# Side-chain swaps in a nanobody against a bacterial Smr domain-containing protein

The target was a bacterial Smr domain-containing protein.

Target sequence: MILGPPAHTFDLHGMTVLEAARAARHFLEAQRRARPGAVVRLVTGRGRGGGGAPIRTRVRALLRAMREEGGVVSDYELEEGEGSFLVRLSAGGATSRRAPGRPRG

Starting nanobody, numbered sequentially along its chain: QVQLVETGGGLVQAGGSLRLSCATSGFTSTSYIMGWYRQAPGKERELVASIFSNGQTLYADSVKGRFTISRDNAKNTISLEMNSLKPDDTAVYYCNIYDLSRGGTSNWGQGTQVTVSS

Modelled complex:
């Protein structure tokens, strides 16, 4: 599924895996507060040296976890070329996820 | 101990300009996110602009094209150039450093008031 065009792009390549995960969460949380419901891009890279596969793997796991947590990430997809993710930020409490015990998708 | 001191706030007429500065001391990490946040009365603190250690910048949509964040490594300052100010920009502006390396910790300044009159 193609998420709409991103409002912002943030580049994580060249960071250590742990730094990239922290920066990604921080960026997504800030963007969710600034523009709920928007789409953003995280560039993970496909290069060498500290690049692509380890950061991409960690960021995918982060995005999956954040989607399950709710509140910040509603959906994500790996872009063609496999060097970046598109991420849809949650729209804020507009959906019914506020009910206790309600299943999430 | 990390200390952040904001300066440059004040009263300005709509359409005017201000430059905020944040003097940083005691911060030695080379992996960080530095930024400006603002909080208007009755509202939550919101991100205005950030600059990452790799030079990338981000802006809130409401300030894009009008505000510019920059860092001067030689002077250990973070600046926010604010042009075409609007009454809606009235807020207390806070400098922030988020250390990406150890512990992932944030440090905040005390804030500087910006008031934009119509």
């Amino acid at each position: 599924m193609i998420l709409g065009p991103p409002a912002h792009t943030f580049d994580l390549h060249g960071m250590t895996v742990l730094e990239a995960a922290r920066a990604a969460r921080h960026f997504l949380e800030a963007q969710r507060r600034a523009r709920p419901g928007a789409v953003v891009r995280l560039v993970t890279g496909r290069g060498r040296g500290g690049g692509g596969a380890p950061i991409r793997t960690r960021v995918r796991a982060l995005l999956r976890a954040m989607r399950e947590e709710g509140g910040v990430v509603s959906d994500y997809e790996l872009e063609e070329g496999e060097g970046s993710f598109l991420v849809r930020l949650s729209a804020g409490g507009a959906t019914s996820r506020r009910a206790p015990g309600r299943p999430r998708g | 101990q990390v200390q952040l001191v904001e300066t440059g706030g004040g009263l300005v007429q709509a359409g005017g300009s201000l430059r905020l500065s944040c003097a940083t001391s005691g911060f030695t990490s080379t992996s960080y996110i530095m930024g400006w946040y603002r909080q208007a009365p009755g509202k939550e603190r919101e991100l205005v602009a950030s600059i990452f250690s790799n030079g990338q910048t981000l802006y809130a949509d409401s300030v894009k094209g009008r505000f510019t964040i920059s860092r001067d490594n030689a002077k250990n300052t973070i600046s926010l150039e604010m042009n075409s100010l609007k009454p809606d920009d009235t807020a207390v502006y806070y400098c922030n450093i988020y250390d990406l390396s150890r512990g992932g910790t944030s440090n905040w300044g005390q804030g500087t008031q910006v008031t934009v009159s119509s």

All structures and changes in binding were computed, not measured in the lab.

## L to R at position 58 and G to H at position 104

This nanobody variant was expected to be a much weaker binder than the starting design. L58 in CDR2 had packed against the target's F27, while G104 in CDR3 had only grazed the target's R22. The variant could not be placed reliably, leaving each swap's role unknown. The starting design remained the current lead.

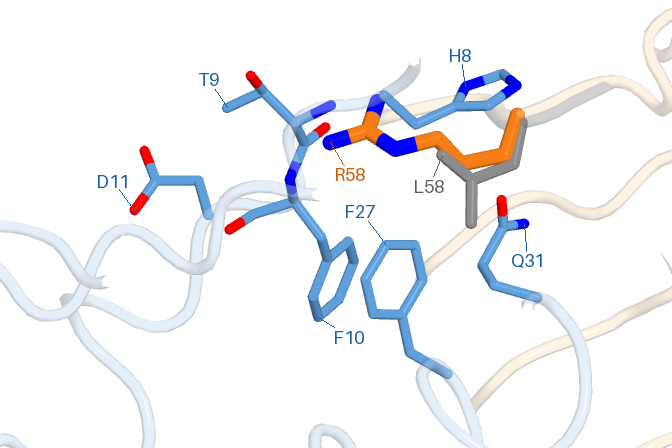
L to R at 58, overlaid on the earlier pose near target H8, F10 and F27, with the old side chain gray, the new one orange and target residues blue. Here and below, any dashes link polar atoms that lie close in one sampled model; the text follows the consensus of the predictions, so the two can differ.

## L to E at position 58

The calculation disfavored this swap, and it was dropped. No dependable pose emerged. Putting a charge where leucine had rested on the target's F27 may have been costly in this background.

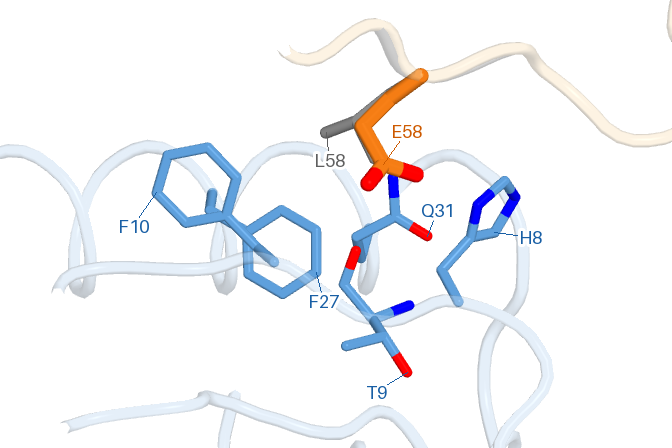
L to E at 58, overlaid on the earlier pose near target H8, F10 and F27.

## Q to E at position 56 and G to D at position 103

Predicted binding was about unchanged, so the current lead stayed. In CDR2, Q56 had packed on the target's F10 and D11 and hydrogen-bonded to D11's backbone. E56, lacking an amide hydrogen to donate, kept only the F10 contact. In CDR3, D103 merely brushed the target's R22, as glycine had.

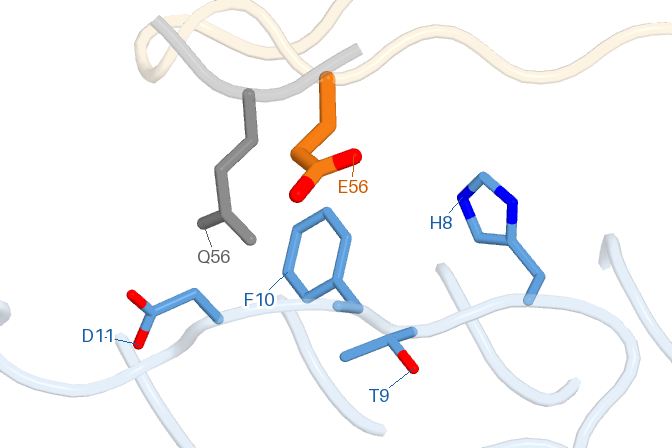
Q to E at 56, beside target F10 and D11.

## S to G at position 31

This variant was expected to be a much stronger binder and became the current lead. The CDR1 swap gave up serine's hydrogen bond to the target's E19, but the pose shifted. The binder's S53 now bonded to E19, and its I33 and Y98 packed against the target's R22. Removing the side chain probably allowed a better overall fit.

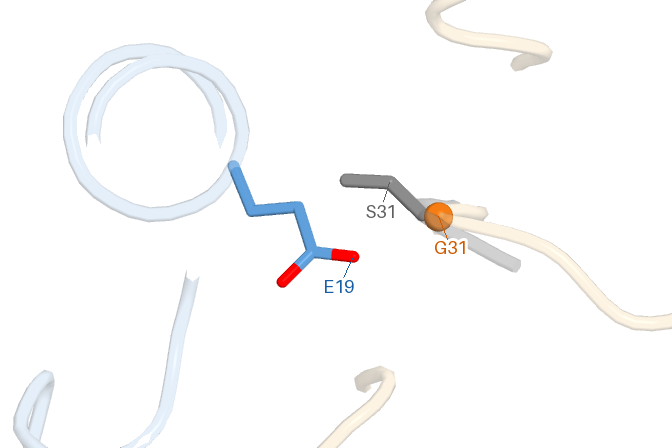
S to G at 31 near target E19, with the old binder overlaid on the new pose.

## G to S at position 31 and Y to R at position 98

The pair was disfavored by the calculation and discarded. S31 regained its hydrogen bond to the target's E19, but R98 in CDR3 made no lasting contact where tyrosine had packed on the target's R22. The binder's I33 also lost R22. Both undoing the glycine and bringing a positive charge near R22 could have contributed.

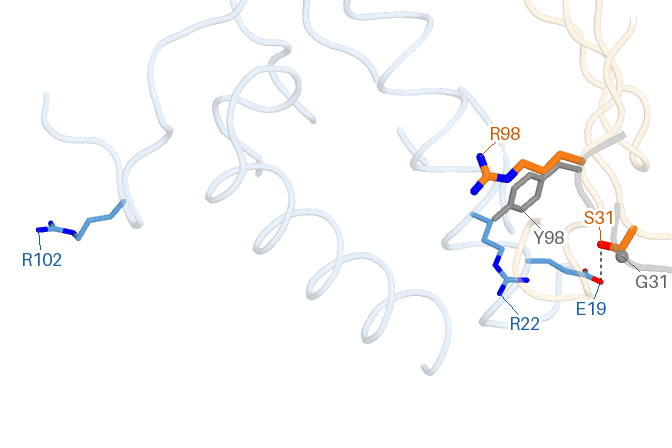
G to S at 31 and Y to R at 98, with target E19 and R22.

## N to I at position 54 and Y to Q at position 98

A much weaker binder was predicted, and neither swap was kept. In CDR2, I54 retained asparagine's packing on the target's M15, but its nonpolar side chain could not hydrogen-bond to the target's D11 backbone. Q98 lost the R22 packing and scarcely reached the target's H26. The pose shifted, and the blame could not be divided.

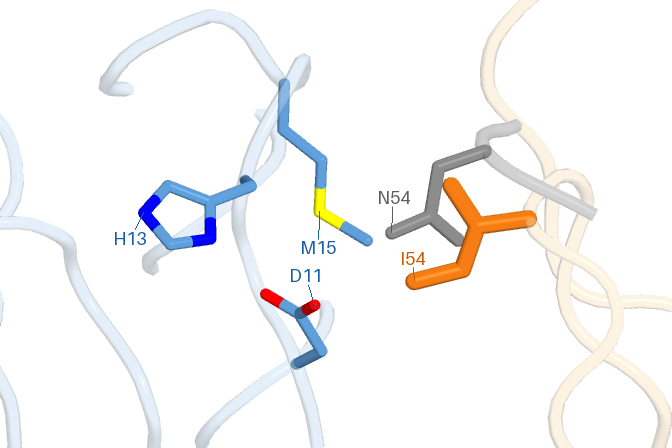
N to I at 54, near target D11, H13 and M15.

## I to V at position 33 and T to S at position 105

The calculation favored this variant, which became the current lead. In CDR1, I33 had packed on the target's R22 and A23, whereas the smaller V33 met its H26 in a shifted pose. The binder's L100 gained packing on A23 and a backbone hydrogen bond to R22, and its S101 replaced S53 in bonding to the target's E19. Position 105 in CDR3 made no steady contact either way, making valine the likelier cause, though it was never tested alone.

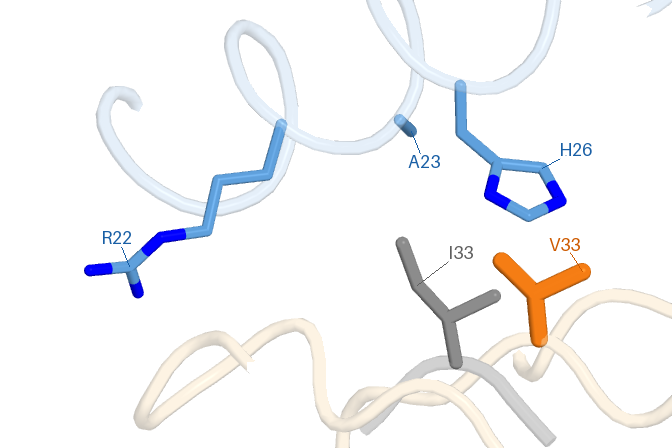
I to V at 33, beside target R22, A23 and H26.

## F to A at position 52 and R to K at position 102

These swaps were strongly disfavored by the calculation and left behind. F52 in CDR2 had packed on the target's F10 and A23, while R102 in CDR3 had only skimmed the target's R22. No reliable pose was found. Losing the large ring seemed the more plausible cause, but the swaps were not separated.

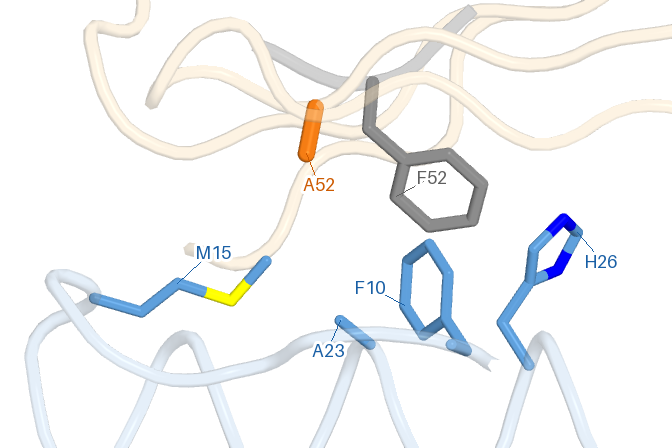
F to A at 52, near target F10, A23 and H26.

## Q to R at position 56 and G to R at position 103

This variant was expected to bind far more weakly, so the current lead held. It had no trustworthy pose. Arginine may have been too long to reproduce Q56's fit against the target's F10 and D11, or R103 may have been repelled by the target's R22.

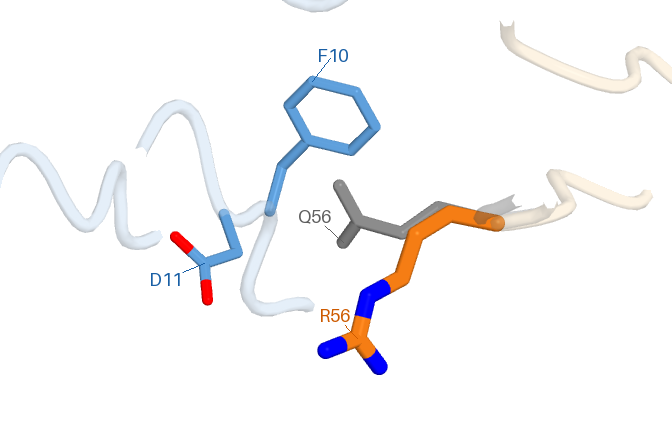
Q to R at 56, overlaid on the earlier pose beside target F10 and D11.

## S to F at position 29

The swap was predicted to weaken binding and was rejected. Neither residue at this CDR1 position held a target contact, so the effect appeared indirect. The pose shifted, giving the binder's residues 31 to 33 new contacts with the target's R22 and A23, while its L100 lost those residues and E19.

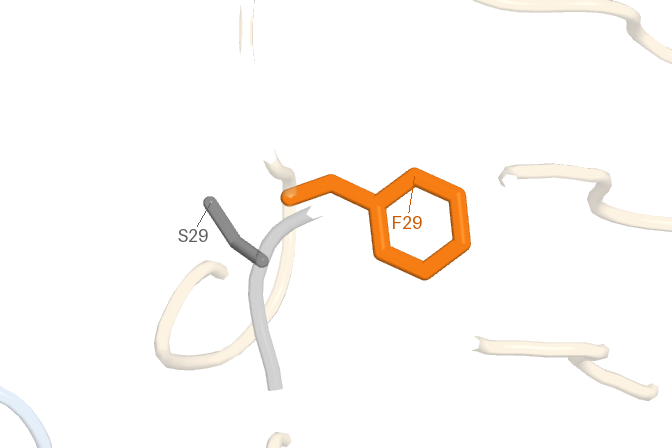
S to F at 29, with no target residue close enough to draw.

## F to G at position 52

A much weaker binder was expected from this swap, which was not retained. Glycine left nothing to pack against the target's F10 and A23, and the variant could not be positioned with confidence. Together with the alanine variant, this suggested that the site needed a large nonpolar side chain.

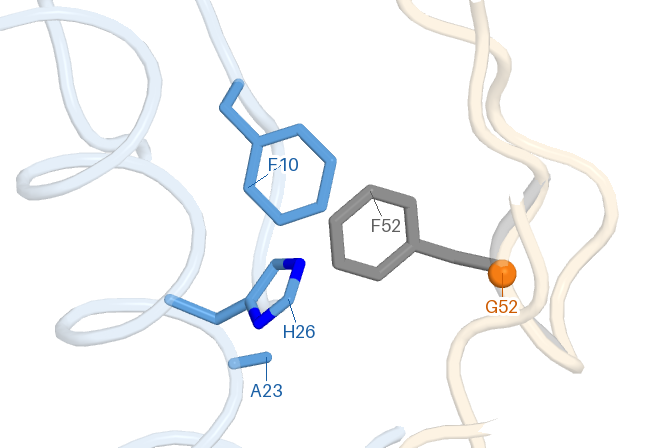
F to G at 52, overlaid on the earlier pose near target F10, A23 and H26.

## L to E at position 58 and G to S at position 103

This pair was favored by the calculation and became the current lead. E58 kept leucine's packing on the target's F10 and F27 and added packing and a hydrogen bond with its H8. S103 still only grazed the target's R22, and a backbone hydrogen bond to R22 passed from the binder's S101 to its R102.

Glutamate's methylenes can lie against rings while its tip accepts a hydrogen bond. Yet the same swap had been disfavored in the starting design, so any benefit apparently depended on the intervening changes or on S103.

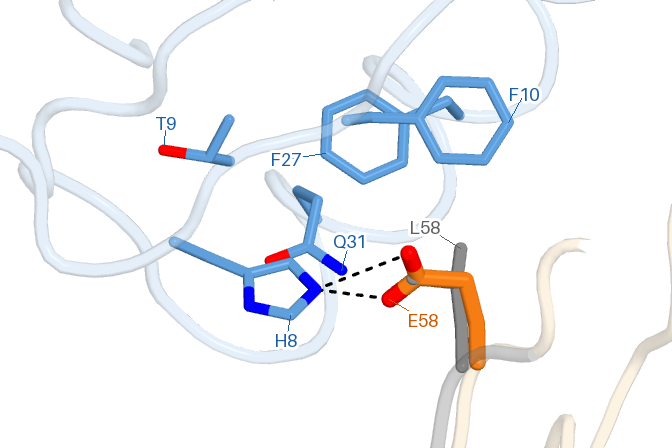
L to E at 58, beside target H8, F10 and F27.

## Y to K at position 98

The calculation strongly disfavored lysine, and tyrosine stayed. Y98 had packed on the target's R22 and H26, but K98 hardly touched H26 and lost R22. The binder's S101 also lost its bond to the target's E19. Since arginine and glutamine had also appeared in disfavored variants, the ring's broad face was probably what mattered.

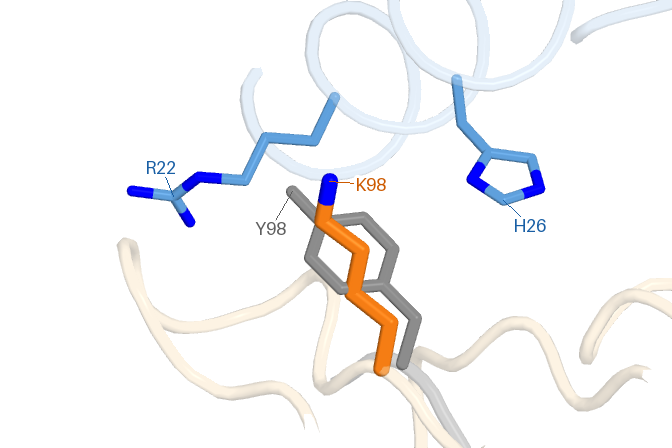
Y to K at 98, near target R22 and H26.

## S to F at position 29 and Y to K at position 98

Predicted binding was again much weaker, and both swaps were dropped. F29 made no stable contact, K98 again failed to replace tyrosine's packing, and the binder's L100 and S101 both lost the target's E19. Lysine alone had already been enough for a large loss.

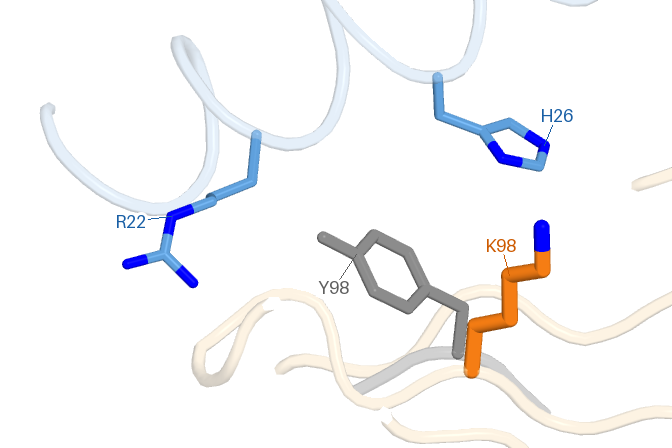
Y to K at 98 in the double variant, with target R22 and H26.

## G to A at position 31

This variant was expected to be a far weaker binder and was set aside. A31 packed on the target's E19, which glycine had barely reached. However, the binder's S101 lost its bond to E19, and its N54 lost the target's D11 and M15. As with serine, even a small side chain here seemed to compromise the fit elsewhere.

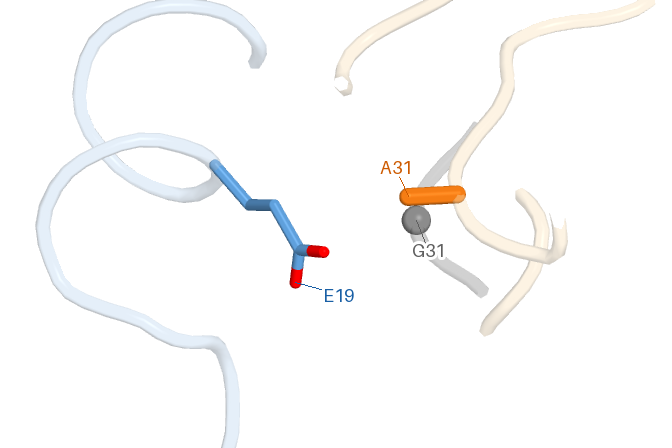
G to A at 31, beside target E19.

## S to F at position 29

In this background the swap was strongly disfavored by the calculation, and the current lead stood. F29 again made no steady contact, and the binder's S101 lost its bond to the target's E19. The contacts did not explain so large a drop.

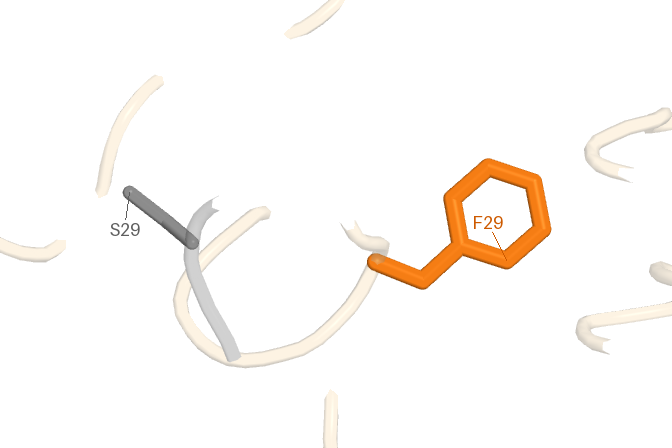
S to F at 29, with the old binder overlaid on the new pose and no target residue near enough to draw.

## The final design and what this target wants

The best design carried G31, V33, E58, S103 and S105. It had a confidently modelled interface and was expected to be a much stronger binder than the starting nanobody.

Final sequence: QVQLVETGGGLVQAGGSLRLSCATSGFTSTGYVMGWYRQAPGKERELVASIFSNGQTEYADSVKGRFTISRDNAKNTISLEMNSLKPDDTAVYYCNIYDLSRSGSSNWGQGTQVTVSS

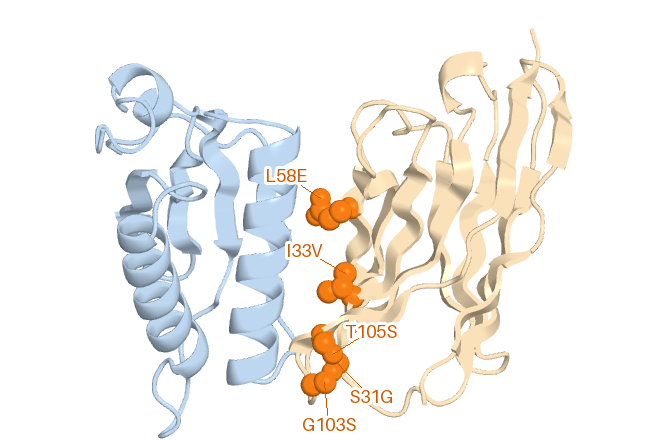
The final complex, with the target pale blue, the binder pale orange and side chains that differ from the start as orange spheres.

The predictions favored aromatic rings at two binder positions: F52 against the target's F10 and A23, and Y98 against its R22 and H26. They favored glycine at 31 and, less certainly, the small nonpolar V33 against H26.

Polar side chains completed the modelled interface. The binder's N54 and Q56 hydrogen-bonded to the target's D11 backbone, and E58, favored only in the later design alongside S103, bonded to H8 while packing on F10 and F27. Framework D61 formed a salt bridge with the target's R35. In CDR3, L100 packed on the target's E19, R22 and A23, S101 bonded to E19, and the backbones of L100 and R102 held R22. Positions 61, 100 and 101 were never varied, so their preferences remained untested.

The predictions argued against removing either ring, adding a side chain at 31, or placing phenylalanine at 29. Every variant that introduced arginine or lysine was also disfavored, although most of these carried a second swap.